Student: The site centres on an aspartate in a helix of the target, a DUF739 domain-containing protein from Limosilactobacillus. The binder is an antibody Fv, numbered sequentially along each chain.

The target sequence is: MENKMETERIKFDYSLLKQKMIENRYNITTLSRDLSIGRITLGYKLNSDTYFTQNQICKICDLLGIEYREIPNYFFREPV

The starting design is: VH: EVQLVESGGGLVQPGGSLRLSCAASGLTVSSSGMRWVRQAPGKGLEWVSLIGRYGIKGYADSVKGRFIISRHNSKNILYLQMNSLRAEDTAVYFCARDEGGGRLDVWGQGTAVTVSA VL: DIQLTQSPSFLSASVGDRVTITCRASQGIRNRLAWYQQKPGRAPKLLIYAASKLQSGVPSRFSGSGSGTVFTLTISSLQPEDFATYYCQQLSPMSGTFGQGTKLEIK

Folding the sequences together gives this model.
């Protein structure tokens, strides 16, 4: 058998984050600009195909008004 | 006790510069958002500038490019560097803590800035 | 950029009156509105946030309501210390537009 500690890629539900973006008049284009990343790169992160860095999470919290204790609700939300 | 105390206001000529300070006690300026709000004599409140908990900065269009918000975390001081001052910048300047989403729950008493020839 | 328009700009009322002040937003802002009281020569004081939540230490005669584009601040029984100017503010992480203010005078 393969000698791997292969774990499934962890998926997160970003539905609340996307809603928070809309509430703050953000779309993928404008948020990616304020994060200084590509629009496609942000799309992959929002689709849970890649992960946000801690720095990106912090910047998003400032931009969207997400409090520190709310970070698990927006960035670590379990899929249904 | 939570307190914010502004200083550095005064009389300055048009085109001059001034740096406002906001000393905090009972709260940490790096642990929350902070804002500057001004009020011209006999007029309403106008937001000026903000810095998020994680350092993202924002400015009202009327001051963008002329004013710079910053903080010195170890001294627990918020700053507003005001350059290229104009008569319409004449106001009392308040610093305030943003407790979340822009709600300003702690305010200083303000420092007066007069820009006059 | 949103505009907040308060009405009325000036209000005269007697002690004991029920007073209502309106704030209209140029676009829907859900419940993201705060109300402040400012007495002459003083800093503003937060009264209401999230349209209807009472800030700690604020008397219960103050209440807020509304959502979307129309919001109200109500004082159920006006007291002498409520003579002040009242401001609404959009709750936004990257801006914070204020209404023009409503001056409440004692009749």
């Amino acid at each position: 058998m393969e000698n791997k500690m292969e774990t499934e890629r962890i998926k997160f539900d970003y539905s609340l984050l996307k809603q928070k973006m809309i509430e703050n008049r953000y779309n993928i284009t404008t948020l990616s600009r304020d994060l200084s990343i590509g629009r496609i790169t942000l799309g992959y992160k929002l689709n849970s195909d890649t992960y946000f860095t801690q720095n990106q999470i912090c910047k998003i919290c400032d931009l969207l008004g997400i409090e520190y204790r709310e970070i698990p609700n927006y960035f670590f939300r379990e899929p249904v | 006790e939570v307190q914010l105390v502004e200083s550095g206001g005064g009389l300055v000529q048009p085109g001059g510069s001034l740096r406002l300070s906001c000393a905090a006690s009972g709260l940490t300026v790096s642990s929350s958002g902070m804002r500057w709000v001004r009020q011209a004599p006999g007029k309403g409140l106008e937001w000026v500038s903000l810095i998020g908990r994680y350092g993202i900065k924002g400015y009202a269009d009327s001051v963008k490019g002329r004013f710079i918000i910053s903080r010195h975390n170890s001294k627990n001081i918020l700053y507003l560097q005001m350059n290229s001052l104009r008569a319409e910048d004449t106001a009392v300047y308040f610093c305030a803590r943003d407790e979340g989403g822009g709600r300003l729950d702690v305010w200083g008493q303000g420092t007066a800035v007069t820009v006059s020839a | 950029d949103i505009q907040l328009t308060q009405s009325p700009s000036f209000l005269s009322a007697s002690v004991g009156d029920r007073v209502t002040i309106t704030c209209r937003a140029s676009q829907g802002i859900r419940n993201r509105l705060a109300w402040y009281q400012q007495k002459p020569g003083r800093a503003p004081k937060l009264l209401i946030y999230a349209a209807s939540k009472l800030q700690s230490g604020v008397p219960s005669r103050f209440s807020g309501s509304g959502s979307g584009t129309v919001f109200t601040l109500t004082i159920s029984s006006l007291q002498p210390e409520d003579f002040a100017t009242y401001y609404c503010q959009q709750l936004s992480p990257m801006s914070g537009t204020f209404g023009q203010g409503t001056k409440l005078e004692i009749k």

How do they meet?

Tutor: Every structure and binding effect here is inferred by computation, not observed. That aspartate, target D62, hydrogen-bonds with the backbone of VH R53, Y54, G55 and I56 in CDR-H2. In CDR-L1, VL Q27, G28, R30 and R32 reach target E23, N24 and R25. In CDR-L3, VL P93 rests against target N24, L63, L64 and G65, and VL M94 against L63.

Student: What does the replacement VH Y54→K do?

Tutor: It is predicted to impair binding severely, so the starting design remains the running best. The tyrosine lies against target C58, C61 and D62, whereas the lysine variant has no reliable pose. A flexible, charged chain is probably a poor substitute for a ring over two cysteines.

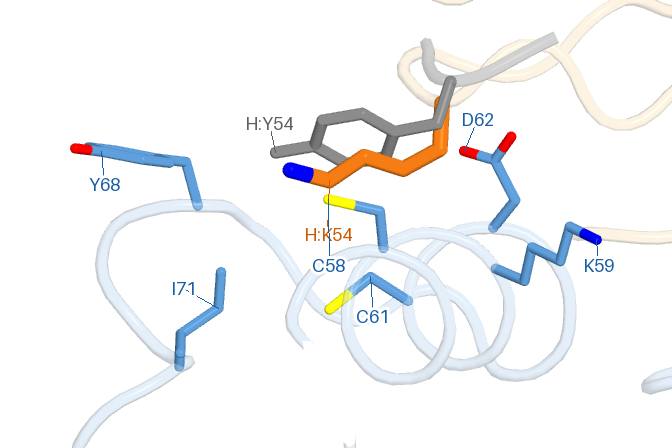
VH Y54→K overlaid on the earlier pose near target C58, C61 and D62, with the old side chain gray, the new orange and target residues blue. The close-ups each come from a single predicted structure, whose polar contacts are dashed; the text follows the consensus of the predictions, so the two can differ.

Student: What about VH G52→R/G102→Y?

Tutor: Predicted affinity falls sharply. VH G52 only grazes target D62, and G102 in CDR-H3 has no lasting contact. Replacing both glycines with bulky residues may crowd the loops, but no dependable pose emerges to show it.

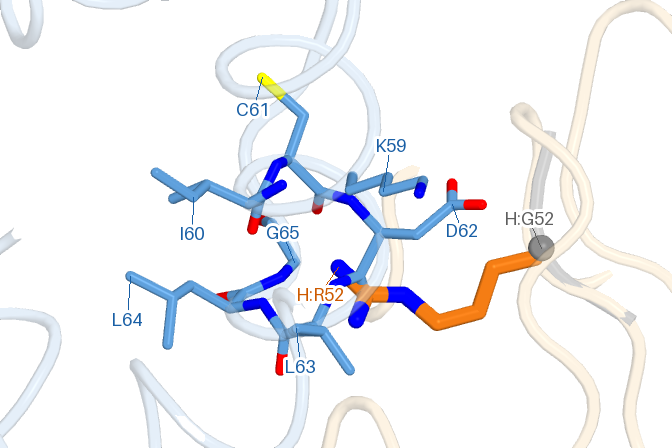
VH G52→R overlaid on the earlier pose near target C61, D62 and L63.

Student: And VH Y54→F/K57→T with VL R30→L?

Tutor: This variant outperforms the start in silico and becomes the running best. VH F54 keeps the tyrosine's contacts and adds target Y68, perhaps because a ring without a hydroxyl fits that largely nonpolar patch better. VL L30 still leans on target E23 but gives up the salt bridge, while VH 57 makes no steady contact either way. No single replacement can take the credit.

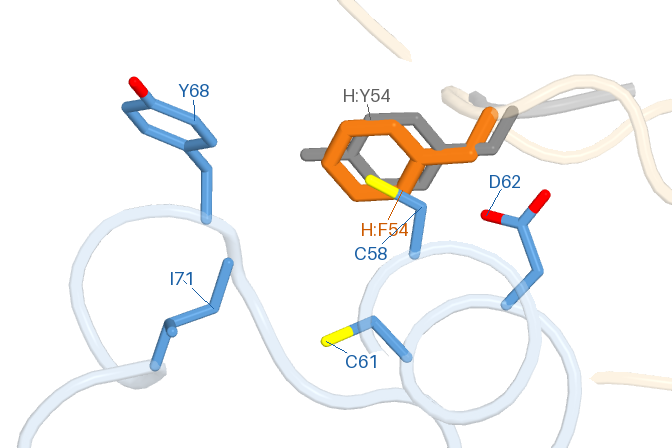
VH Y54→F with target C58, C61, D62 and Y68.

Student: How does VH I56→L with VL L30→R compare?

Tutor: It scores below the running best. VH L56 keeps the contacts with target K59 and D62 and adds L63, but the restored VL arginine merely brushes E23, without its former salt bridge. Either replacement could be responsible; an added contact guarantees nothing.

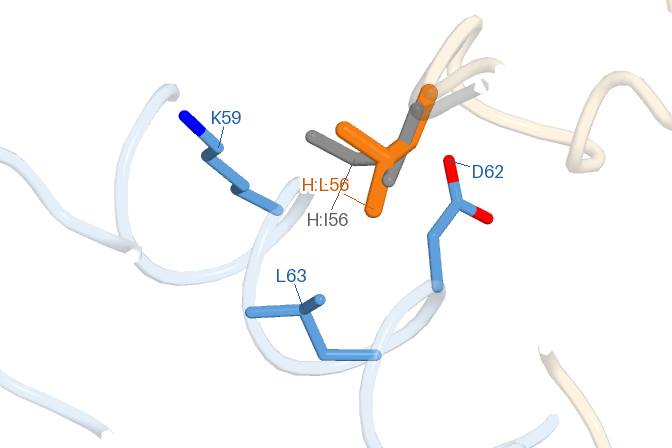
VH I56→L with target K59, D62 and L63.

Student: What about VH G52→R alone?

Tutor: It is predicted to diminish binding greatly. The glycine's faint contact with target D62 gives way to a complex with no trustworthy pose. Arginine might seem a natural partner for aspartate, but this version of the loop apparently cannot accommodate it.

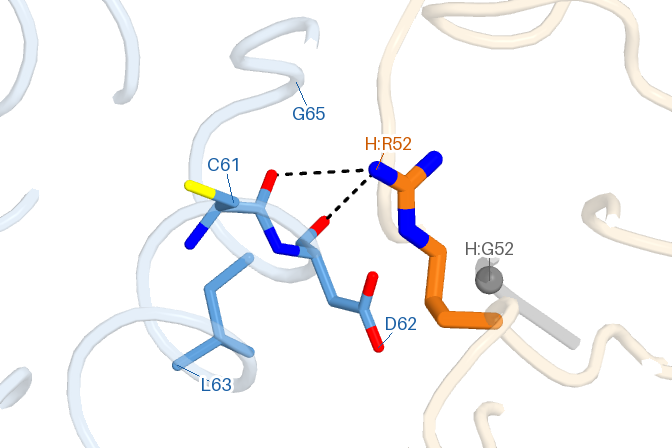
VH G52→R with target C61, D62, L63 and G65.

Student: And VH F54→D/I56→R with VL Q27→P?

Tutor: That variant scores far below the running best and has no reliable pose. VL Q27 hardly reaches target R25 by now, but VH F54 and I56 both rest on the D62 helix. Losing both nonpolar side chains and putting a negative charge beside D62 are plausible causes, though unseparated.

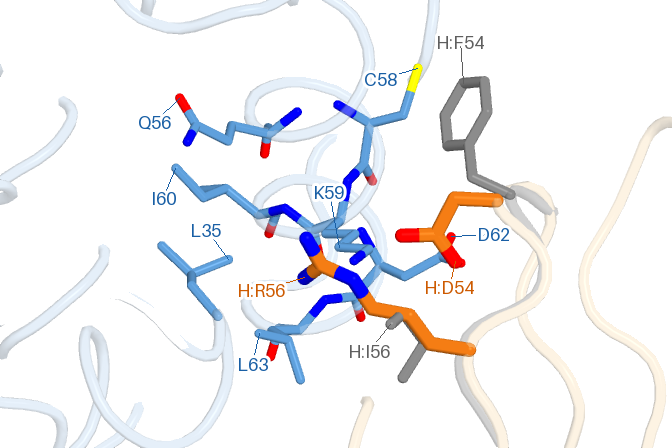
VH F54→D/I56→R overlaid on the earlier pose near target C58, K59 and D62.

Student: What happens with VL G28→D/M94→F?

Tutor: Predicted affinity drops steeply. Beforehand, the VL G28 backbone hydrogen-bonds to target R25, and VL M94 sits against L63; afterwards, the binder cannot be placed with confidence. A rigid ring may not fit where methionine bends, but the aspartate could also contribute.

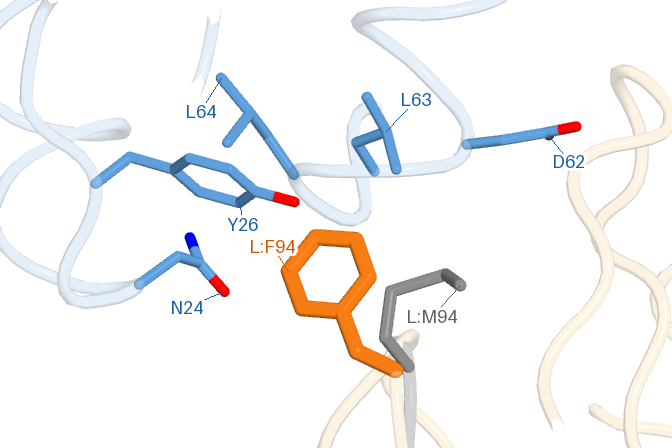
VL M94→F overlaid on the earlier pose near target N24, L63 and L64.

Student: And VH F54→Y with VL G28→D/R32→T?

Tutor: It underperforms the running best in silico. VH Y54 loses target Y68. VL R32, though near the like charge of target K20, has a salt bridge and hydrogen bonds across E23 and N24, and the shorter threonine keeps none of them. Both losses may matter. VL D28 retains the backbone bond to R25, so aspartate there is compatible with the pose.

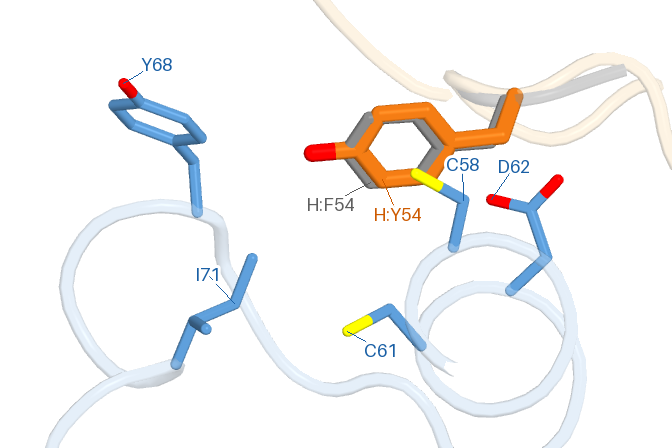
VH F54→Y with target C58, C61, D62 and Y68.

Student: What about VH F54→D/E99→D/G100→P?

Tutor: These replacements are predicted to impair binding heavily, and no convincing pose remains. VH E99 and G100 only skim target E67, so the lost ring over C58, C61 and Y68 is the likelier cause, although proline could also distort CDR-H3.

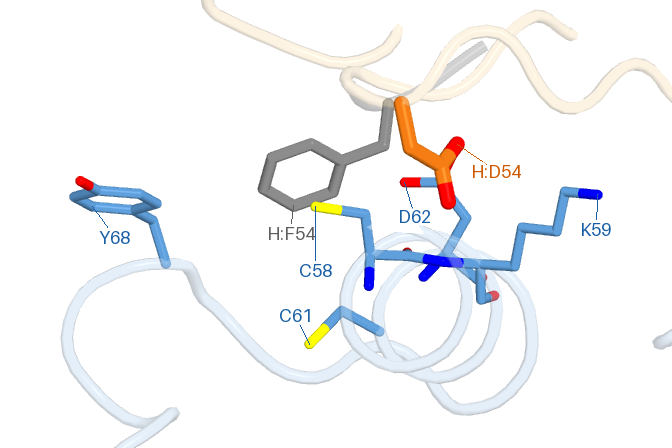
VH F54→D overlaid on the earlier pose near target C58, C61, D62 and Y68.

Student: How does VH I56→T fare?

Tutor: It is predicted to boost binding and becomes the running best. Isoleucine lies against target K59 and D62, with a backbone hydrogen bond to D62. Threonine lets go of K59, keeps the backbone bond and adds a side-chain hydrogen bond to D62. Its small, branched shape probably places a hydroxyl just where the carboxylate can use it.

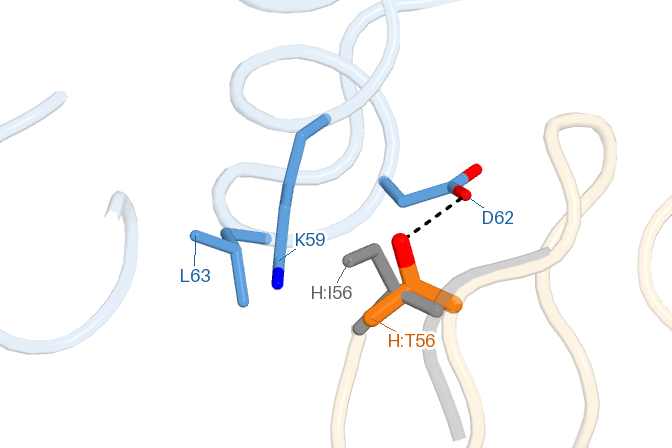
VH I56→T with target K59, D62 and L63.

Student: What does VH G52→R do on this background?

Tutor: Predicted affinity is essentially unchanged, so it is not kept. Where glycine grazes target D62, arginine now presses against it and hydrogen-bonds to its backbone. VH T56 gains contact with K59, but VH R53 loses its backbone bond to D62, which may cancel the gains. Only position 56 differs from the earlier lone arginine variant, so threonine apparently makes the arginine tolerable.

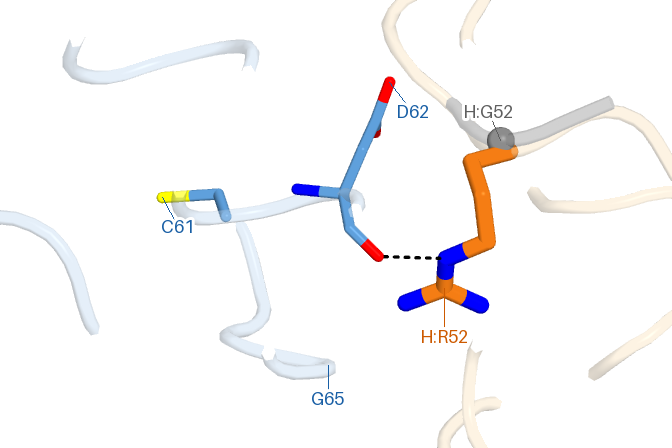
VH G52→R with target C61, D62 and G65.

Student: And VH S31→D/G52→R?

Tutor: It scores about level with the running best, which stays. VH R52 again bonds to the backbone of target D62 while VH R53 loses its bond. Position 31, in CDR-H1, has no steady contact as serine or aspartate, consistent with its making little difference.

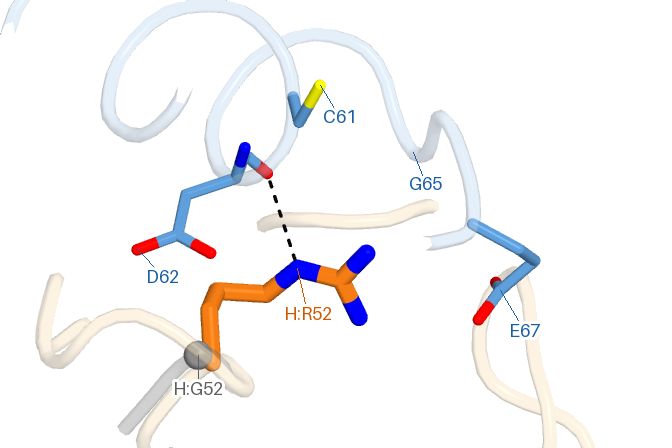
VH G52→R with target C61, D62, G65 and E67.

Student: What about VH G52→R/G102→Y now?

Tutor: In silico it roughly ties the running best and is not carried forward. VH R52 engages target D62, VH T56 reaches K59, and VH Y102 just brushes E67, but VL R32 loses its salt bridge to E23. The same pair fares far worse on the starting design, so its predicted effect depends on the surrounding sequence.

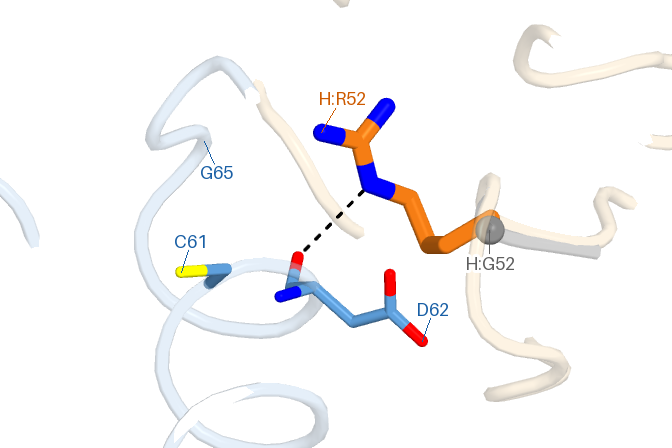
VH G52→R with target C61, D62 and G65.

Student: And VH G52→I?

Tutor: Predicted affinity falls a long way, and the glycine's slight contact with target D62 is replaced by no credible pose. Isoleucine branches close to the backbone and has no side-chain hydrogen-bond donor, which may explain why a loop that now tolerates arginine rejects it.

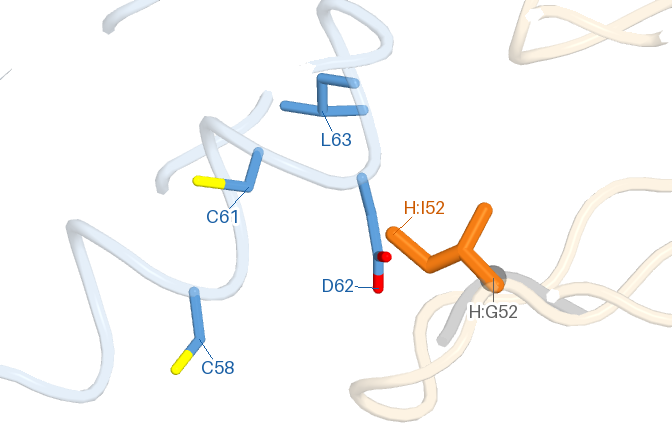
VH G52→I overlaid on the earlier pose near target C61, D62 and L63.

Student: What does VL L30→I do?

Tutor: It leaves predicted binding about the same, and leucine stays. Both isomers rest against target E23, suggesting that this contact is not particular about where the side chain branches.

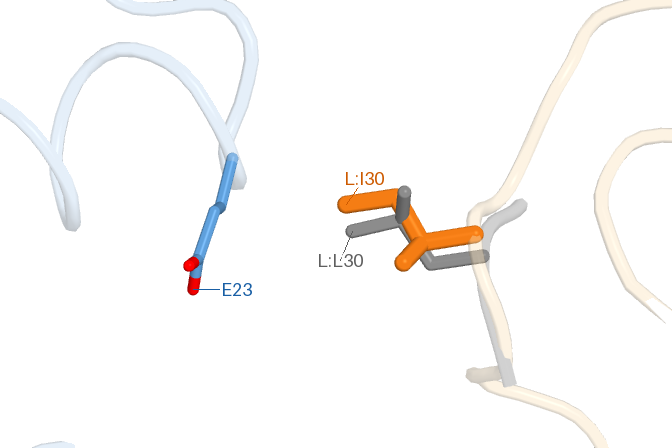
VL L30→I with target E23.

Student: And VH F54→L with VL L30→I?

Tutor: The pair underperforms badly in silico, with no dependable pose. Since VL L30→I alone is neutral, suspicion falls on VH L54. Leucine is hydrophobic, but probably lacks the broad, flat face that phenylalanine spreads across target C58, C61, D62 and Y68.

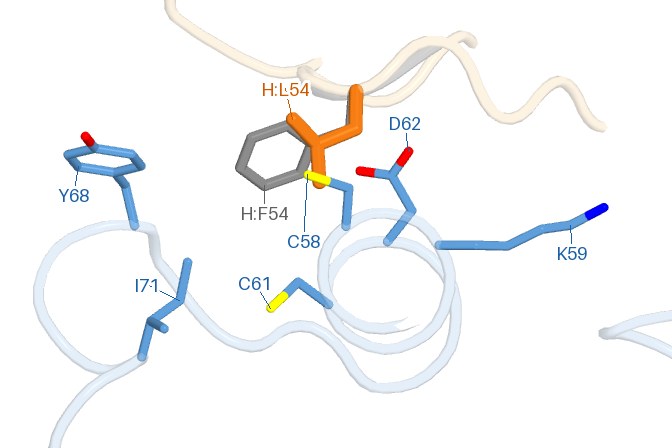
VH F54→L overlaid on the earlier pose near target C58, C61, D62 and Y68.

Student: What about VH G52→R/L104→I?

Tutor: This variant is predicted to improve binding and becomes the running best. VH R52 bonds to the backbone of target D62, VH T56 touches K59, and the VH G101 backbone gains a hydrogen bond to E67. VH R53 loses its D62 bond, and VL R32 its salt bridge and hydrogen bond to E23. Arginine alone is neutral, so VH L104→I seems to tip the balance in its company. Neither residue at 104 makes steady target contact, so it may act by reshaping CDR-H3.

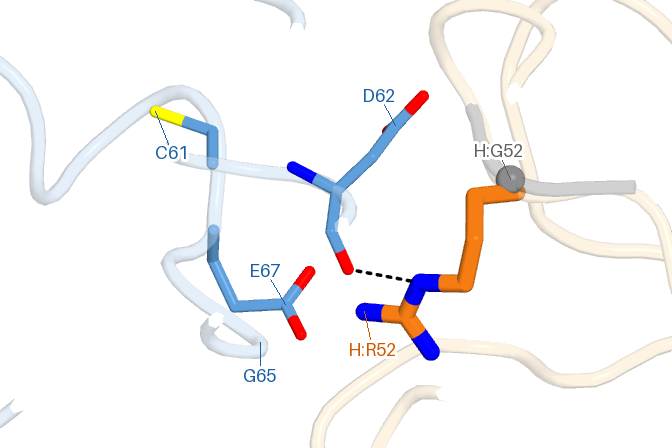
VH G52→R with target C61, D62, G65 and E67.

Student: How does VH F54→V compare?

Tutor: It scores far below the running best. Valine keeps only target C58 from the ring's contacts, and the pose shifts. VH R52 trades its bond to the D62 backbone for a salt bridge, VH R53 meets C58, and VH E99 pairs backbones with Y68, but VH G55 loses D62 and T56 loses K59. The new contacts apparently cannot make up for the missing ring.

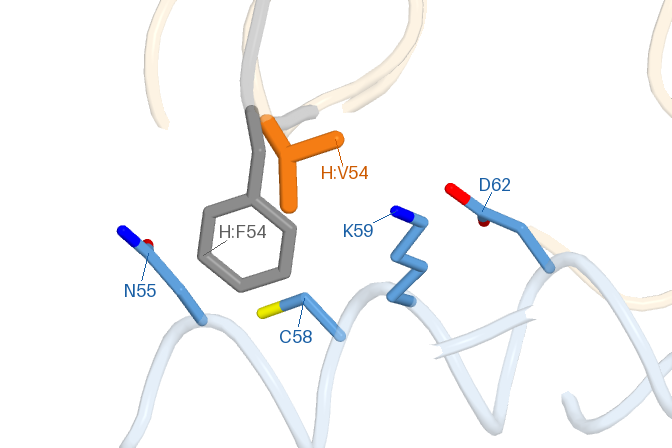
VH F54→V with the old binder overlaid on the new pose, near target C58, K59 and D62.

Student: Which design is best overall?

Tutor: The one carrying VH G52→R/Y54→F/I56→T/K57→T/L104→I and VL R30→L. It scores far above the start, with a confidently predicted interface.

Its sequence is: VH: EVQLVESGGGLVQPGGSLRLSCAASGLTVSSSGMRWVRQAPGKGLEWVSLIRRFGTTGYADSVKGRFIISRHNSKNILYLQMNSLRAEDTAVYFCARDEGGGRIDVWGQGTAVTVSA VL: DIQLTQSPSFLSASVGDRVTITCRASQGILNRLAWYQQKPGRAPKLLIYAASKLQSGVPSRFSGSGSGTVFTLTISSLQPEDFATYYCQQLSPMSGTFGQGTKLEIK

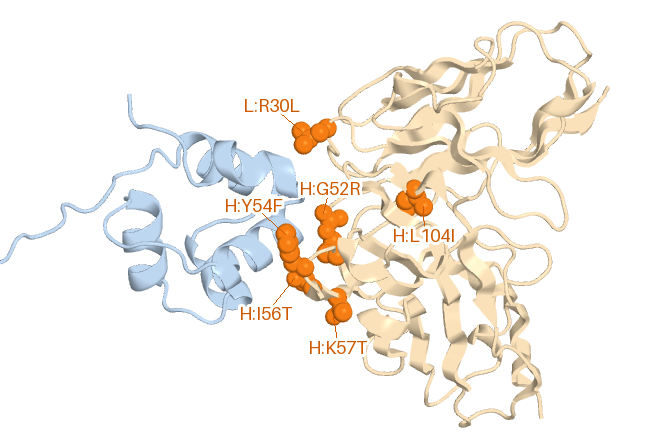
The whole final complex, target pale blue and binder pale orange, with side chains that differ from the start as orange spheres.

Student: So what does this target want from a binder?

Tutor: The predictions favor a CDR-H2 that surrounds target D62 with backbone hydrogen bonds from VH 54 to 56, plus a threonine hydroxyl at 56. They favor an aromatic ring at VH 54 over target C58, C61 and Y68, with phenylalanine in the best designs; every variant with a charged or aliphatic residue there fares far worse. VH 52 can be glycine, or arginine when T56 is present, and arginine comes out ahead only alongside VH I104.

On the light chain, the favored designs keep VL P93 and M94 against target L63, the G28 backbone at R25, R32 at N24, and leucine or isoleucine at 30 against E23, though most of these positions are never tested alone. The predictions argue against removing the ring, placing isoleucine at VH 52, or assuming that an extra salt bridge makes a better design.